The site on the Escherichia coli toxin YpjF posed a mixed chemical problem. Its mostly helical surface set aromatic and aliphatic side chains among several carboxylates and a lysine, so a binder had to cover nonpolar surface without leaving buried charges unpaired. Every structure and binding outcome described here came from computation, and none was measured.

Target sequence: MNTLPATISQAAKPCLSPVAVWQMLLTRLLEQHYGLTLNDTPFSDETVIKEHIDAGITLADAVNFLVEKYELVRIDHRGFSWQQQSPYISVVDILRARRSTGLLKTNVK

Starting nanobody (VHH): DVQLVESGGGLVQPGGSLRLSCAASGFTFSRYVMGWFRQAPGKEREFIGAISIRGSRTFYAVSEKGRFTISRDNSKNTLYLQMNSLRPEDTAVYYCAADRFSFSRGDDYDYWGQGTLVTVSS

A model of the two together, with the target as the first chain:
Amino acid sequence: MNTLPATISQAAKPCLSPVAVWQMLLTRLLEQHYGLTLNDTPFSDETVIKEHIDAGITLADAVNFLVEKYELVRIDHRGFSWQQQSPYISVVDILRARRSTGLLKTNVK
Amino acid sequence: DVQLVESGGGLVQPGGSLRLSCAASGFTFSRYVMGWFRQAPGKEREFIGAISIRGSRTFYAVSEKGRFTISRDNSKNTLYLQMNSLRPEDTAVYYCAADRFSFSRGDDYDYWGQGTLVTVSS
Repeated sequence: MNTLPATISQAAKPCLSPVAVWQMLLTRLLEQHYGLTLNDTPFSDETVIKEHIDAGITLADAVNFLVEKYELVRIDHRGFSWQQQSPYISVVDILRARRSTGLLKTNVK
Repeated sequence: DVQLVESGGGLVQPGGSLRLSCAASGFTFSRYVMGWFRQAPGKEREFIGAISIRGSRTFYAVSEKGRFTISRDNSKNTLYLQMNSLRPEDTAVYYCAADRFSFSRGDDYDYWGQGTLVTVSS
């Protein structure tokens, strides 16, 4: 009989706290775009993350505060592309990080 | 009481070198990103660079020309700035600063030293 499709159910992603979501996304964004670990930044401290969340600061703004304060340089714009290489994180970067970590739907709240 | 105390400033001839130190007390030095700034007379305070909490990464101002090296020794609660090939334009008061990235202070660093004067002149 045709019961094979029933085995394709996928488990829902676990609910993550806002701090945990930030830890995952910051880790991805910092590593991919700046070659930094979370522990290279003050965001290694969960209370720093929570303070930003509680103040209503977006993830992009938090990263861009680091970029501006420490004058960080992107590492992922190397190669032949010389066009307008902003050092800042864009909304596209955030969406890509959410997709690659499986967190596209976590901030629907 | 938090203190950051810079030392090693003084008069140096053009082309010379100086090593500045910043001794920290009253806070957990190894939890802070540390930075160096300078302010020449009549100018705004200028970022020189910063060093990560463990010292594994350094961040230099885009305008910096590769003459300065930042290091730290967390076992001694001390931050360093090695300055080489000094020019008269490097004359300024040099400050160290500690940053836990506290949002309540905006873009400012949490703690600042009183500064040490570096004069580059013949």

Residues were numbered sequentially along each chain, not by an antibody scheme. In the starting model, the binder's CDR2 lay against target Leu36 and Asp40, while CDR3 spanned a nonpolar patch around target Phe43 and Phe65 and the charges beside it. Each round changed the parent, meaning the best design up to that point.

## Round 1: position 53

Ile53Leu altered a CDR2 residue that only grazed target Thr41, Pro42 and Ser44. The change had no appreciable effect on predicted binding and was not kept. Leucine settled against target Thr41, but exchanging one nonpolar isomer for another probably buried little extra surface.

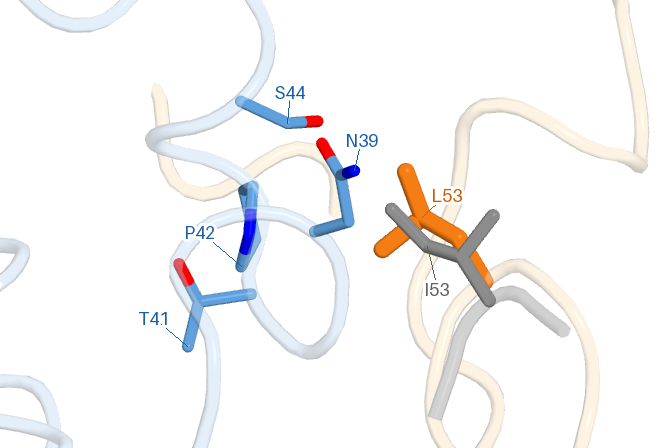
Ile53Leu beside target Thr41, Pro42 and Ser44, with the old side chain gray, the new one orange and target residues blue. Here and below, any dashes link polar atoms that lie close in one sampled model; the text counts only contacts that most of the models share.

## Round 2: position 52

Ser52Asn enlarged a CDR2 residue that rested against target Asp40. The binder was now predicted to bind far less readily, and the parent stayed. No reliable pose emerged, so crowding by the larger amide was only a possible explanation.

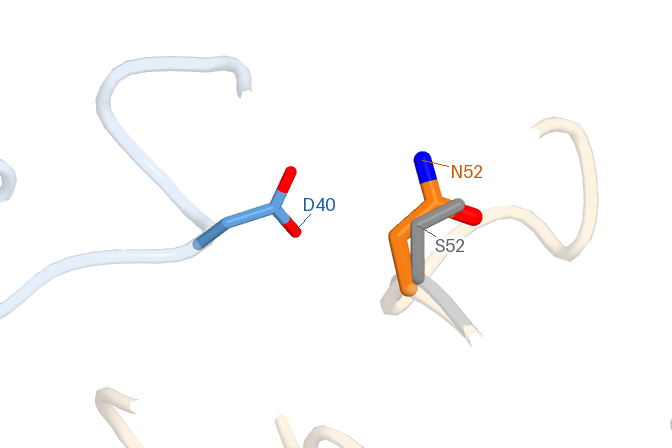
Ser52Asn near target Asp40, with the old binder laid onto the new pose.

## Round 3: positions 33, 53, 101 and 103

Val33Ile/Ile53Pro/Phe101Arg/Phe103Tyr spanned all three CDRs. Val33 had touched target Pro42 and Tyr70, and Ile53 had skimmed the surface. Phe101 had nestled among target Pro42, Phe43, His52, Phe65, Leu66 and Lys69, with Phe103 on target Ala55 and Ile57. Compared with the parent, the set produced roughly equivalent modelled binding and was not kept.

Ile33 retained valine's partners, Pro53 stayed marginal, and Arg101 made only a backbone hydrogen bond to target Lys69. Tyr103 covered target His52, Ile57 and Phe65 while binder Ser102 reached target Leu66, perhaps compensating for the missing ring.

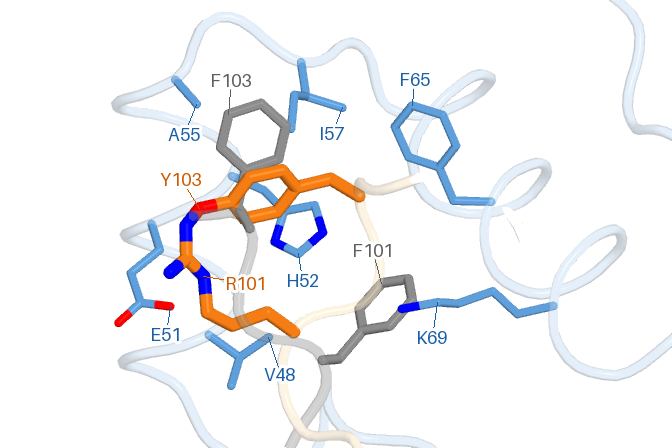
Phe101Arg/Phe103Tyr with target His52, Ile57, Phe65 and Lys69.

## Round 4: position 103

Phe103Arg replaced the CDR3 ring lying on target Ala55 and Ile57. The binder ended up binding better in the prediction and became the parent. Arginine still leaned on target Ala55 but formed no salt bridge. A charged side chain may have suited the edge of the patch, though the contacts did not explain the gain.

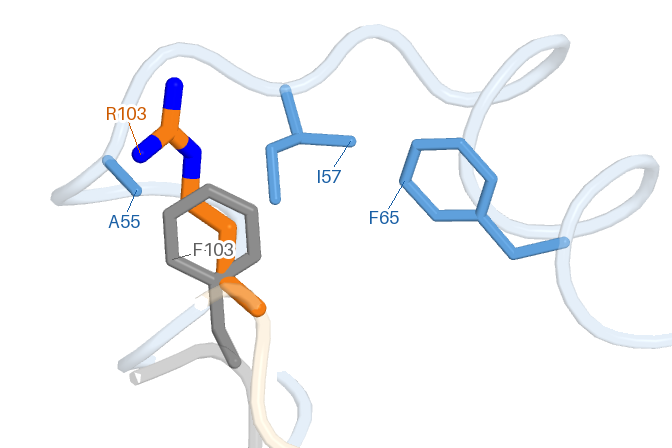
Phe103Arg with target Ala55, Ile57 and Phe65.

## Round 5: position 54

Arg54His changed a CDR2 residue that lay against target Asn39. It was expected to raise affinity slightly and was carried forward. Histidine only brushed that asparagine, so no new contact accounted for the small gain.

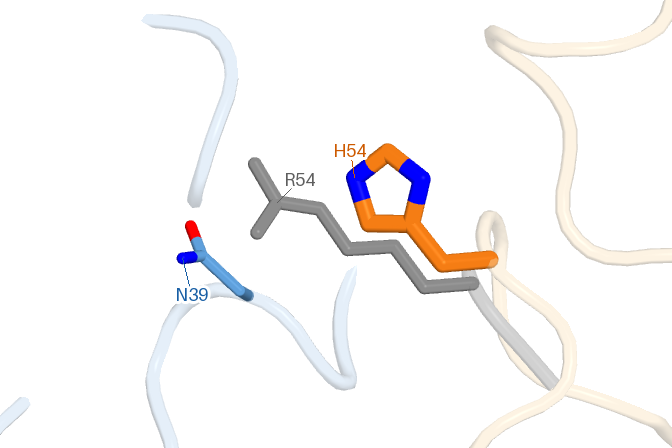
Arg54His beside target Asn39.

## Round 6: position 106

Gly106Leu added a side chain where CDR3 had scarcely reached target Lys69. It left predicted binding essentially unchanged and was not kept. Leucine met target His52, Ile57 and Phe65, and its backbone hydrogen-bonded to target Lys69. Losses elsewhere may have cancelled the benefit: binder Ser52 and Arg57 no longer packed against target Asp40, and binder Phe101 left target Pro42.

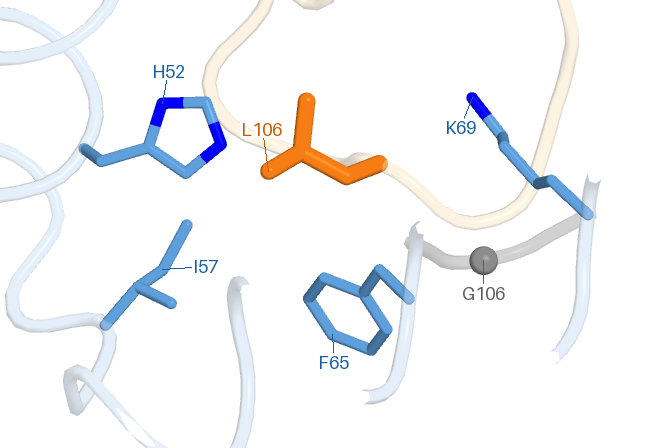
Gly106Leu with target His52, Ile57, Phe65 and Lys69, the old binder overlaid on the new pose.

## Round 7: positions 31, 101, 104 and 106

Arg31Lys/Phe101Met/Ser104Gly/Gly106Arg changed a CDR1 residue with no steady partner, the CDR3 ring in the nonpolar patch, and two CDR3 residues lightly touching target Ile57, Phe65 or Lys69. The modelled binder now bound much less readily, and the set was dropped.

The pose shifted. Met101 lay on target Thr41, Leu66 and Tyr70, Gly104 grazed the surface, and Lys31 and Arg106 found no lasting partner. Losing the ring or moving the loop's glycine could have contributed, but no change was isolated.

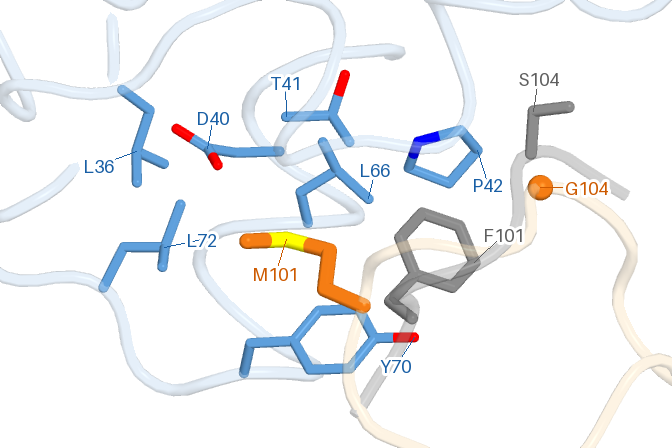
Phe101Met/Ser104Gly with target Thr41, Pro42, Leu66 and Tyr70, the old binder overlaid on the new pose.

## Round 8: position 57

Arg57Leu replaced a CDR2 arginine that hydrogen-bonded to the backbone of target Gly35, lay along target Leu36 and formed a salt bridge with target Asp40. Relative to the parent, it produced far looser predicted binding and was discarded. No dependable pose remained. Leucine had neither charge nor side-chain hydrogen-bond donors, suggesting that nonpolar contact alone was insufficient here.

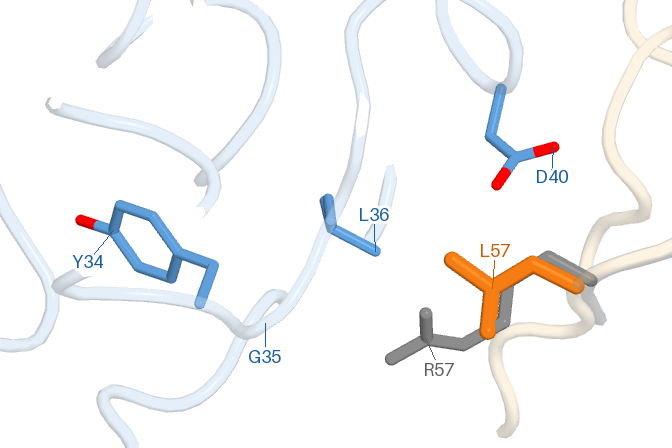
Arg57Leu with target Gly35, Leu36 and Asp40.

## Round 9: position 99

Asp99Val removed a CDR3 carboxylate that paired with target Lys69 and hydrogen-bonded to target Tyr70. The binder ended up with far worse computed binding, so the parent stayed. The complex could not be modelled with confidence, plausibly because valine could replace neither polar interaction.

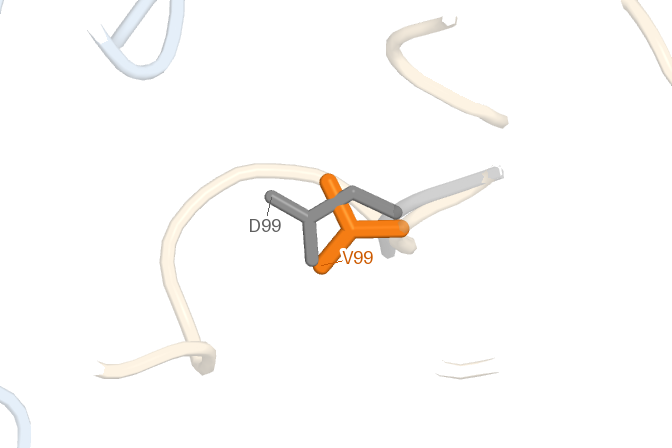
Asp99Val, with the old binder laid onto the new pose.

## Round 10: positions 33, 53, 99 and 100

Val33Ile/Ile53Met/Asp99Asn/Arg100His changed two nonpolar residues near target Pro42 and two CDR3 charges. Asp99 had held target Lys69 and Tyr70, while Arg100 had formed salt bridges with target Asp45 and Glu51 and a hydrogen bond to target Thr47. The set was expected to lower affinity sharply and was dropped. It gave no trustworthy pose. Lost charge pairing was a likely cause, although the blame could not be assigned to one change.

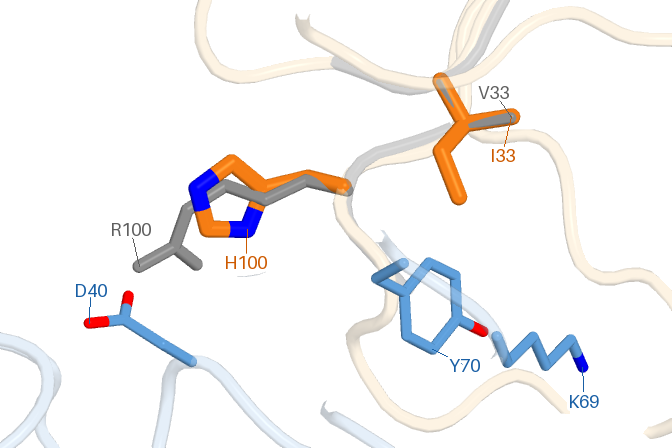
Arg100His/Val33Ile with target Asp40, Lys69 and Tyr70, the old binder overlaid on the new pose.

## Round 11: positions 56, 57, 101 and 109

Ser56Arg/Arg57Ile/Phe101Tyr/Tyr109Glu altered two CDR2 partners of target Asp40, the CDR3 ring in the patch, and a CDR3 tyrosine resting on target Lys69. Together they weakened predicted binding and were not kept.

In a different pose, Arg56 met target Glu68, Ile57 met target Asn64, Phe65 and Tyr88, and Glu109 had no steady partner. Tyr101 stayed in the patch, hydrogen-bonding to target His52 and the backbone of target Ala62. These contacts apparently did not make up for those lost.

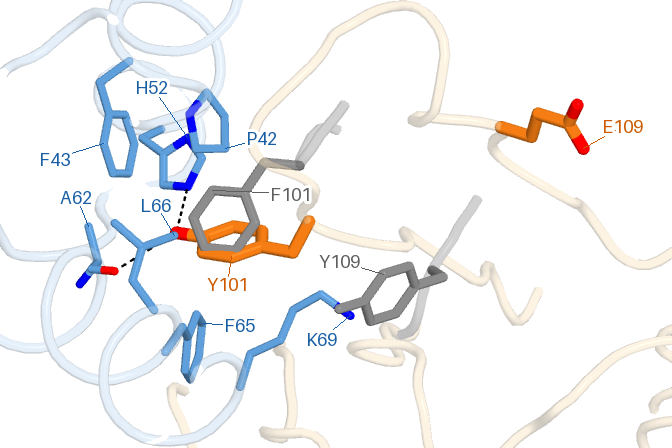
Phe101Tyr/Tyr109Glu with target Phe43, His52, Ala62, Phe65 and Lys69.

## Round 12: positions 33, 53, 102 and 106

Val33Ile/Ile53Leu/Ser102Ile/Gly106Leu changed the valine on target Pro42 and Tyr70 and three residues with only glancing contacts, including Ser102 of CDR3 near target Glu51. The binder was now predicted to bind more readily, and all four changes entered the parent.

Ile102 took over the patch of target Pro42, Phe43, Phe65 and Leu66, with a backbone hydrogen bond to target His52. Binder Phe101 shifted to target Glu51, His52 and Ile57. Ile33 kept its partners, Leu53 lay on target Thr41 and Pro42, and Leu106 on target Glu68 and Lys69. Broader nonpolar coverage probably helped, though this round alone could not divide the credit.

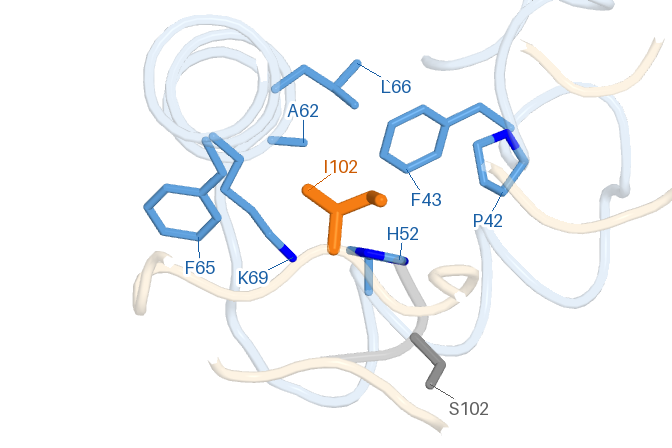
Ser102Ile with target Pro42, Phe43, His52, Phe65 and Leu66, the old binder overlaid on the new pose.

## Round 13: position 31

Arg31Ser shortened a CDR1 residue that only brushed target Pro42 and Asp45. Against the parent, it produced much looser modelled binding and was rejected. No reliable pose was found. Such faint contacts did not explain so large a loss, although longer-range attraction to the acidic surface may have mattered.

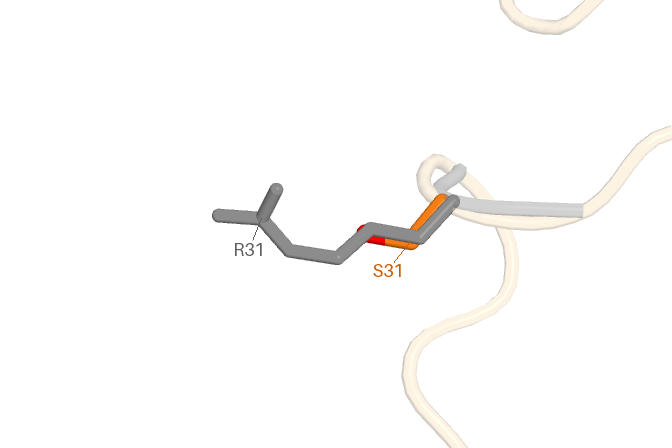
Arg31Ser, with the old binder laid onto the new pose.

## Round 14: position 101

Phe101Gln replaced the CDR3 ring now lying on target Glu51, His52 and Ile57. The binder ended up binding far worse in the model, and the parent stayed. Gln101 offered only a backbone hydrogen bond to target His52, while binder Ile102 and Val62 lost their backbone bonds to the target. The ring probably both covered surface and positioned the loop in this parent, although round 3 had tolerated arginine here among different neighbours.

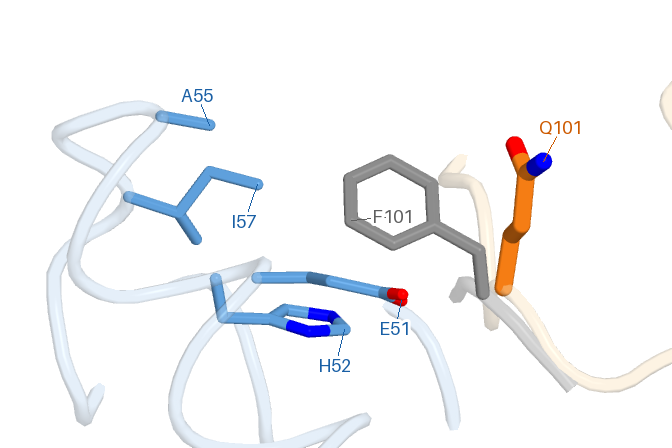
Phe101Gln with target Glu51, His52, Ala55 and Ile57.

## Round 15: positions 57, 99, 102 and 109

Arg57Ile/Asp99Phe/Ile102Ser/Tyr109Thr changed the CDR2 link to target Gly35, Leu36 and Asp40, the isoleucine in the patch, and two CDR3 partners of target Lys69 and Tyr70. The set was expected to lower affinity greatly and was discarded. No credible pose resulted. That fitted the earlier losses at positions 57 and 99 without separating the four effects.

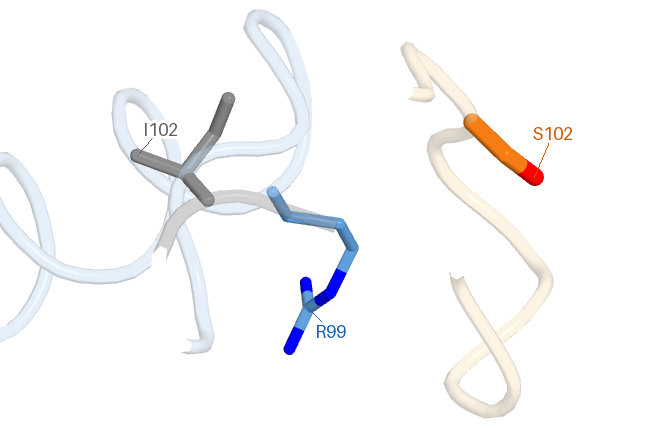
Ile102Ser with target Arg99, the old binder overlaid on the new pose.

## Round 16: position 103

Arg103Pro replaced a CDR3 arginine that by now only skimmed target Phe65 and Lys69. It had little effect on predicted binding and was not kept. Proline lay against target Glu51, His52, Ala55 and Ile57, while binder Phe101 gave up target Glu51 and Ile57 and regained target Pro42. The loop seemed to have traded contacts for no net gain.

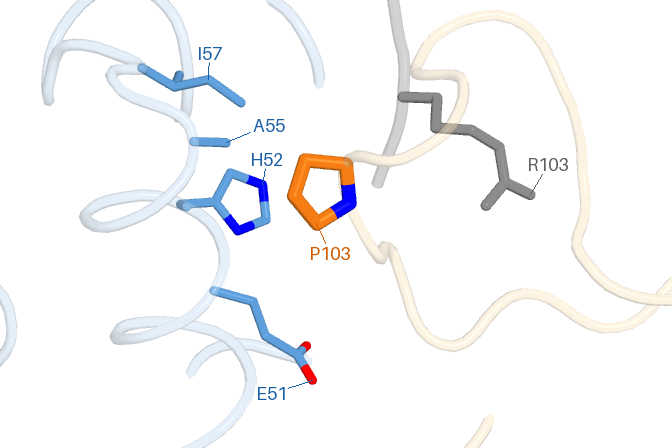
Arg103Pro with target Glu51, His52, Ala55 and Ile57, the old binder overlaid on the new pose.

## Round 17: position 102

Ile102Pro changed the CDR3 residue that filled the patch and hydrogen-bonded through its backbone to target His52. The binder was now computed to bind far less readily, so isoleucine stayed. Proline reached the same nonpolar residues, but the hydrogen bond vanished and binder Phe101 left target His52 and Ile57. Proline's missing amide hydrogen and restricted backbone were plausible causes.

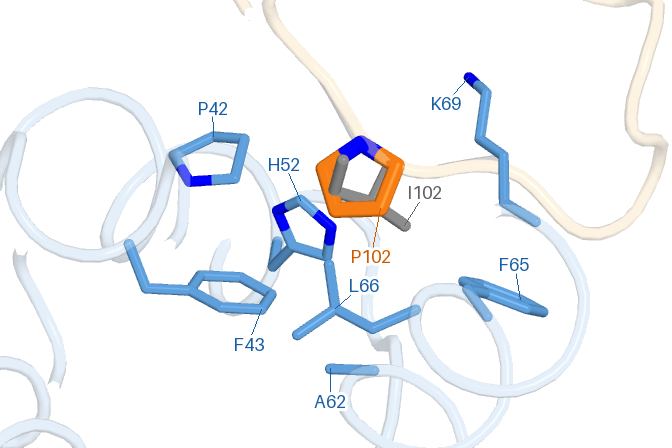
Ile102Pro with target Pro42, Phe43, His52, Phe65 and Leu66.

## Round 18: positions 31, 52, 53 and 59

Arg31His/Ser52Arg/Leu53Arg/Phe59Tyr altered CDR1 and CDR2. Arg31 had grazed target Pro42 and Asp45, Ser52 and Leu53 had lined target Asp40 through Pro42, and Phe59 had covered target Leu36, Tyr70 and Leu72. Compared with the parent, the set produced far looser predicted binding and was dropped. No pose was dependable. Positions 31 and 52 had each been sensitive alone, making them reasonable but unproven suspects.

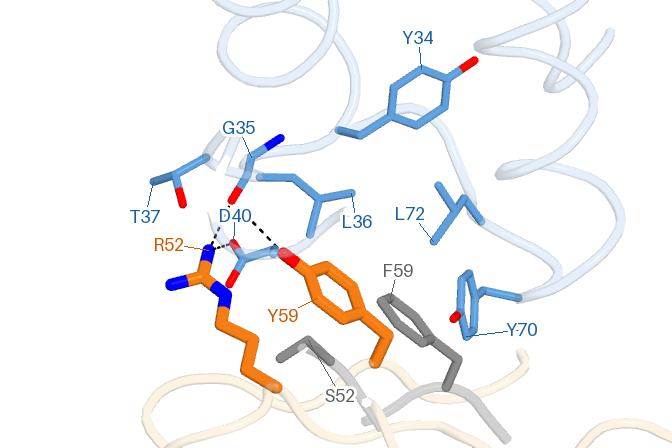
Phe59Tyr/Ser52Arg with target Leu36, Asp40, Tyr70 and Leu72.

## Round 19: position 102

Ile102Ser restored the starting residue where isoleucine had covered target Pro42, Phe43, Phe65 and Leu66. The binder ended up with worse predicted binding, and the parent stayed. Serine merely grazed target Glu51, and binder Phe101 returned to target Pro42 and Phe43. This single reversal indicated that Ile102 had contributed in round 12, probably by letting two nonpolar side chains share the surface.

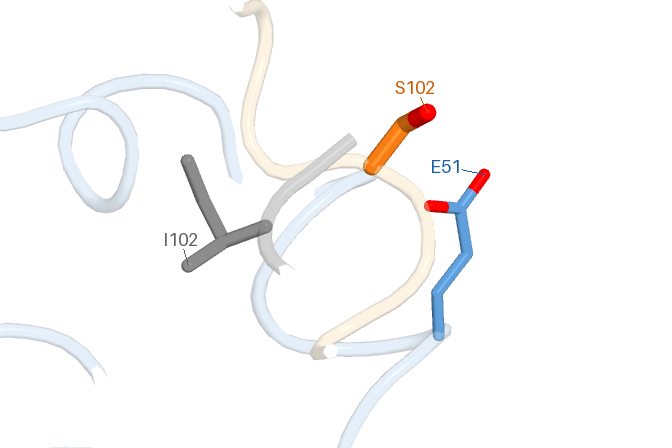
Ile102Ser near target Glu51, with the old binder laid onto the new pose.

## The resulting design and what the site favored

The best design came from round 12 and carried Val33Ile/Ile53Leu/Arg54His/Ser102Ile/Phe103Arg/Gly106Leu. Its predicted binding was far better than that of the start, with moderate confidence in the modelled interface.

Final sequence: DVQLVESGGGLVQPGGSLRLSCAASGFTFSRYIMGWFRQAPGKEREFIGAISLHGSRTFYAVSEKGRFTISRDNSKNTLYLQMNSLRPEDTAVYYCAADRFIRSRLDDYDYWGQGTLVTVSS

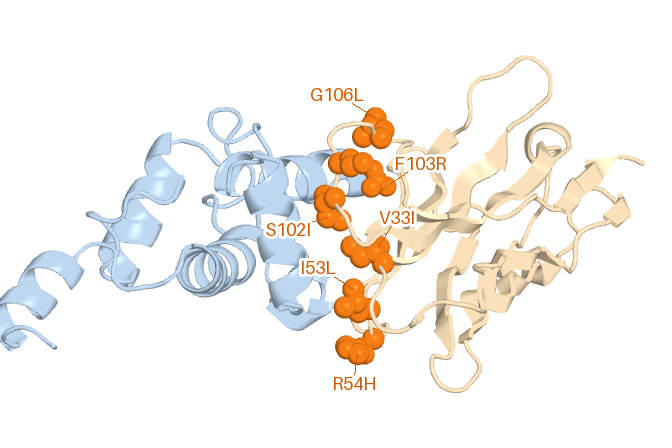
The final complex, with the target pale blue, the binder pale orange and side chains that differ from the start as orange spheres.

The predictions favored a nonpolar CDR3 centre. Binder Ile102 filled the patch of target Pro42, Phe43, Phe65 and Leu66 and kept a backbone able to hydrogen-bond to target His52, while the ring of binder Phe101 covered the adjoining surface. Binder Ile33, Phe47, Phe59 and Tyr109 surrounded target Tyr70, though none was tested alone.

Around that centre, the predictions favored matched polar groups: binder Arg57 at target Gly35 and Asp40, and binder Asp99 at target Lys69 and Tyr70. Binder Arg100 paired with target Asp45 and Glu51, but was changed only in combination. The models also preferred a small serine at binder position 52 and, despite its faint contacts, arginine at 31. Positions 53, 103 and 106 were more permissive.

The changes to avoid, by these predictions, were nonpolar replacements for binder Arg57 or Asp99, extra bulk at 52, serine at 31, proline or serine at 102, and glutamine at 101 beside Ile102. New contacts brought little predicted benefit when they merely displaced existing ones.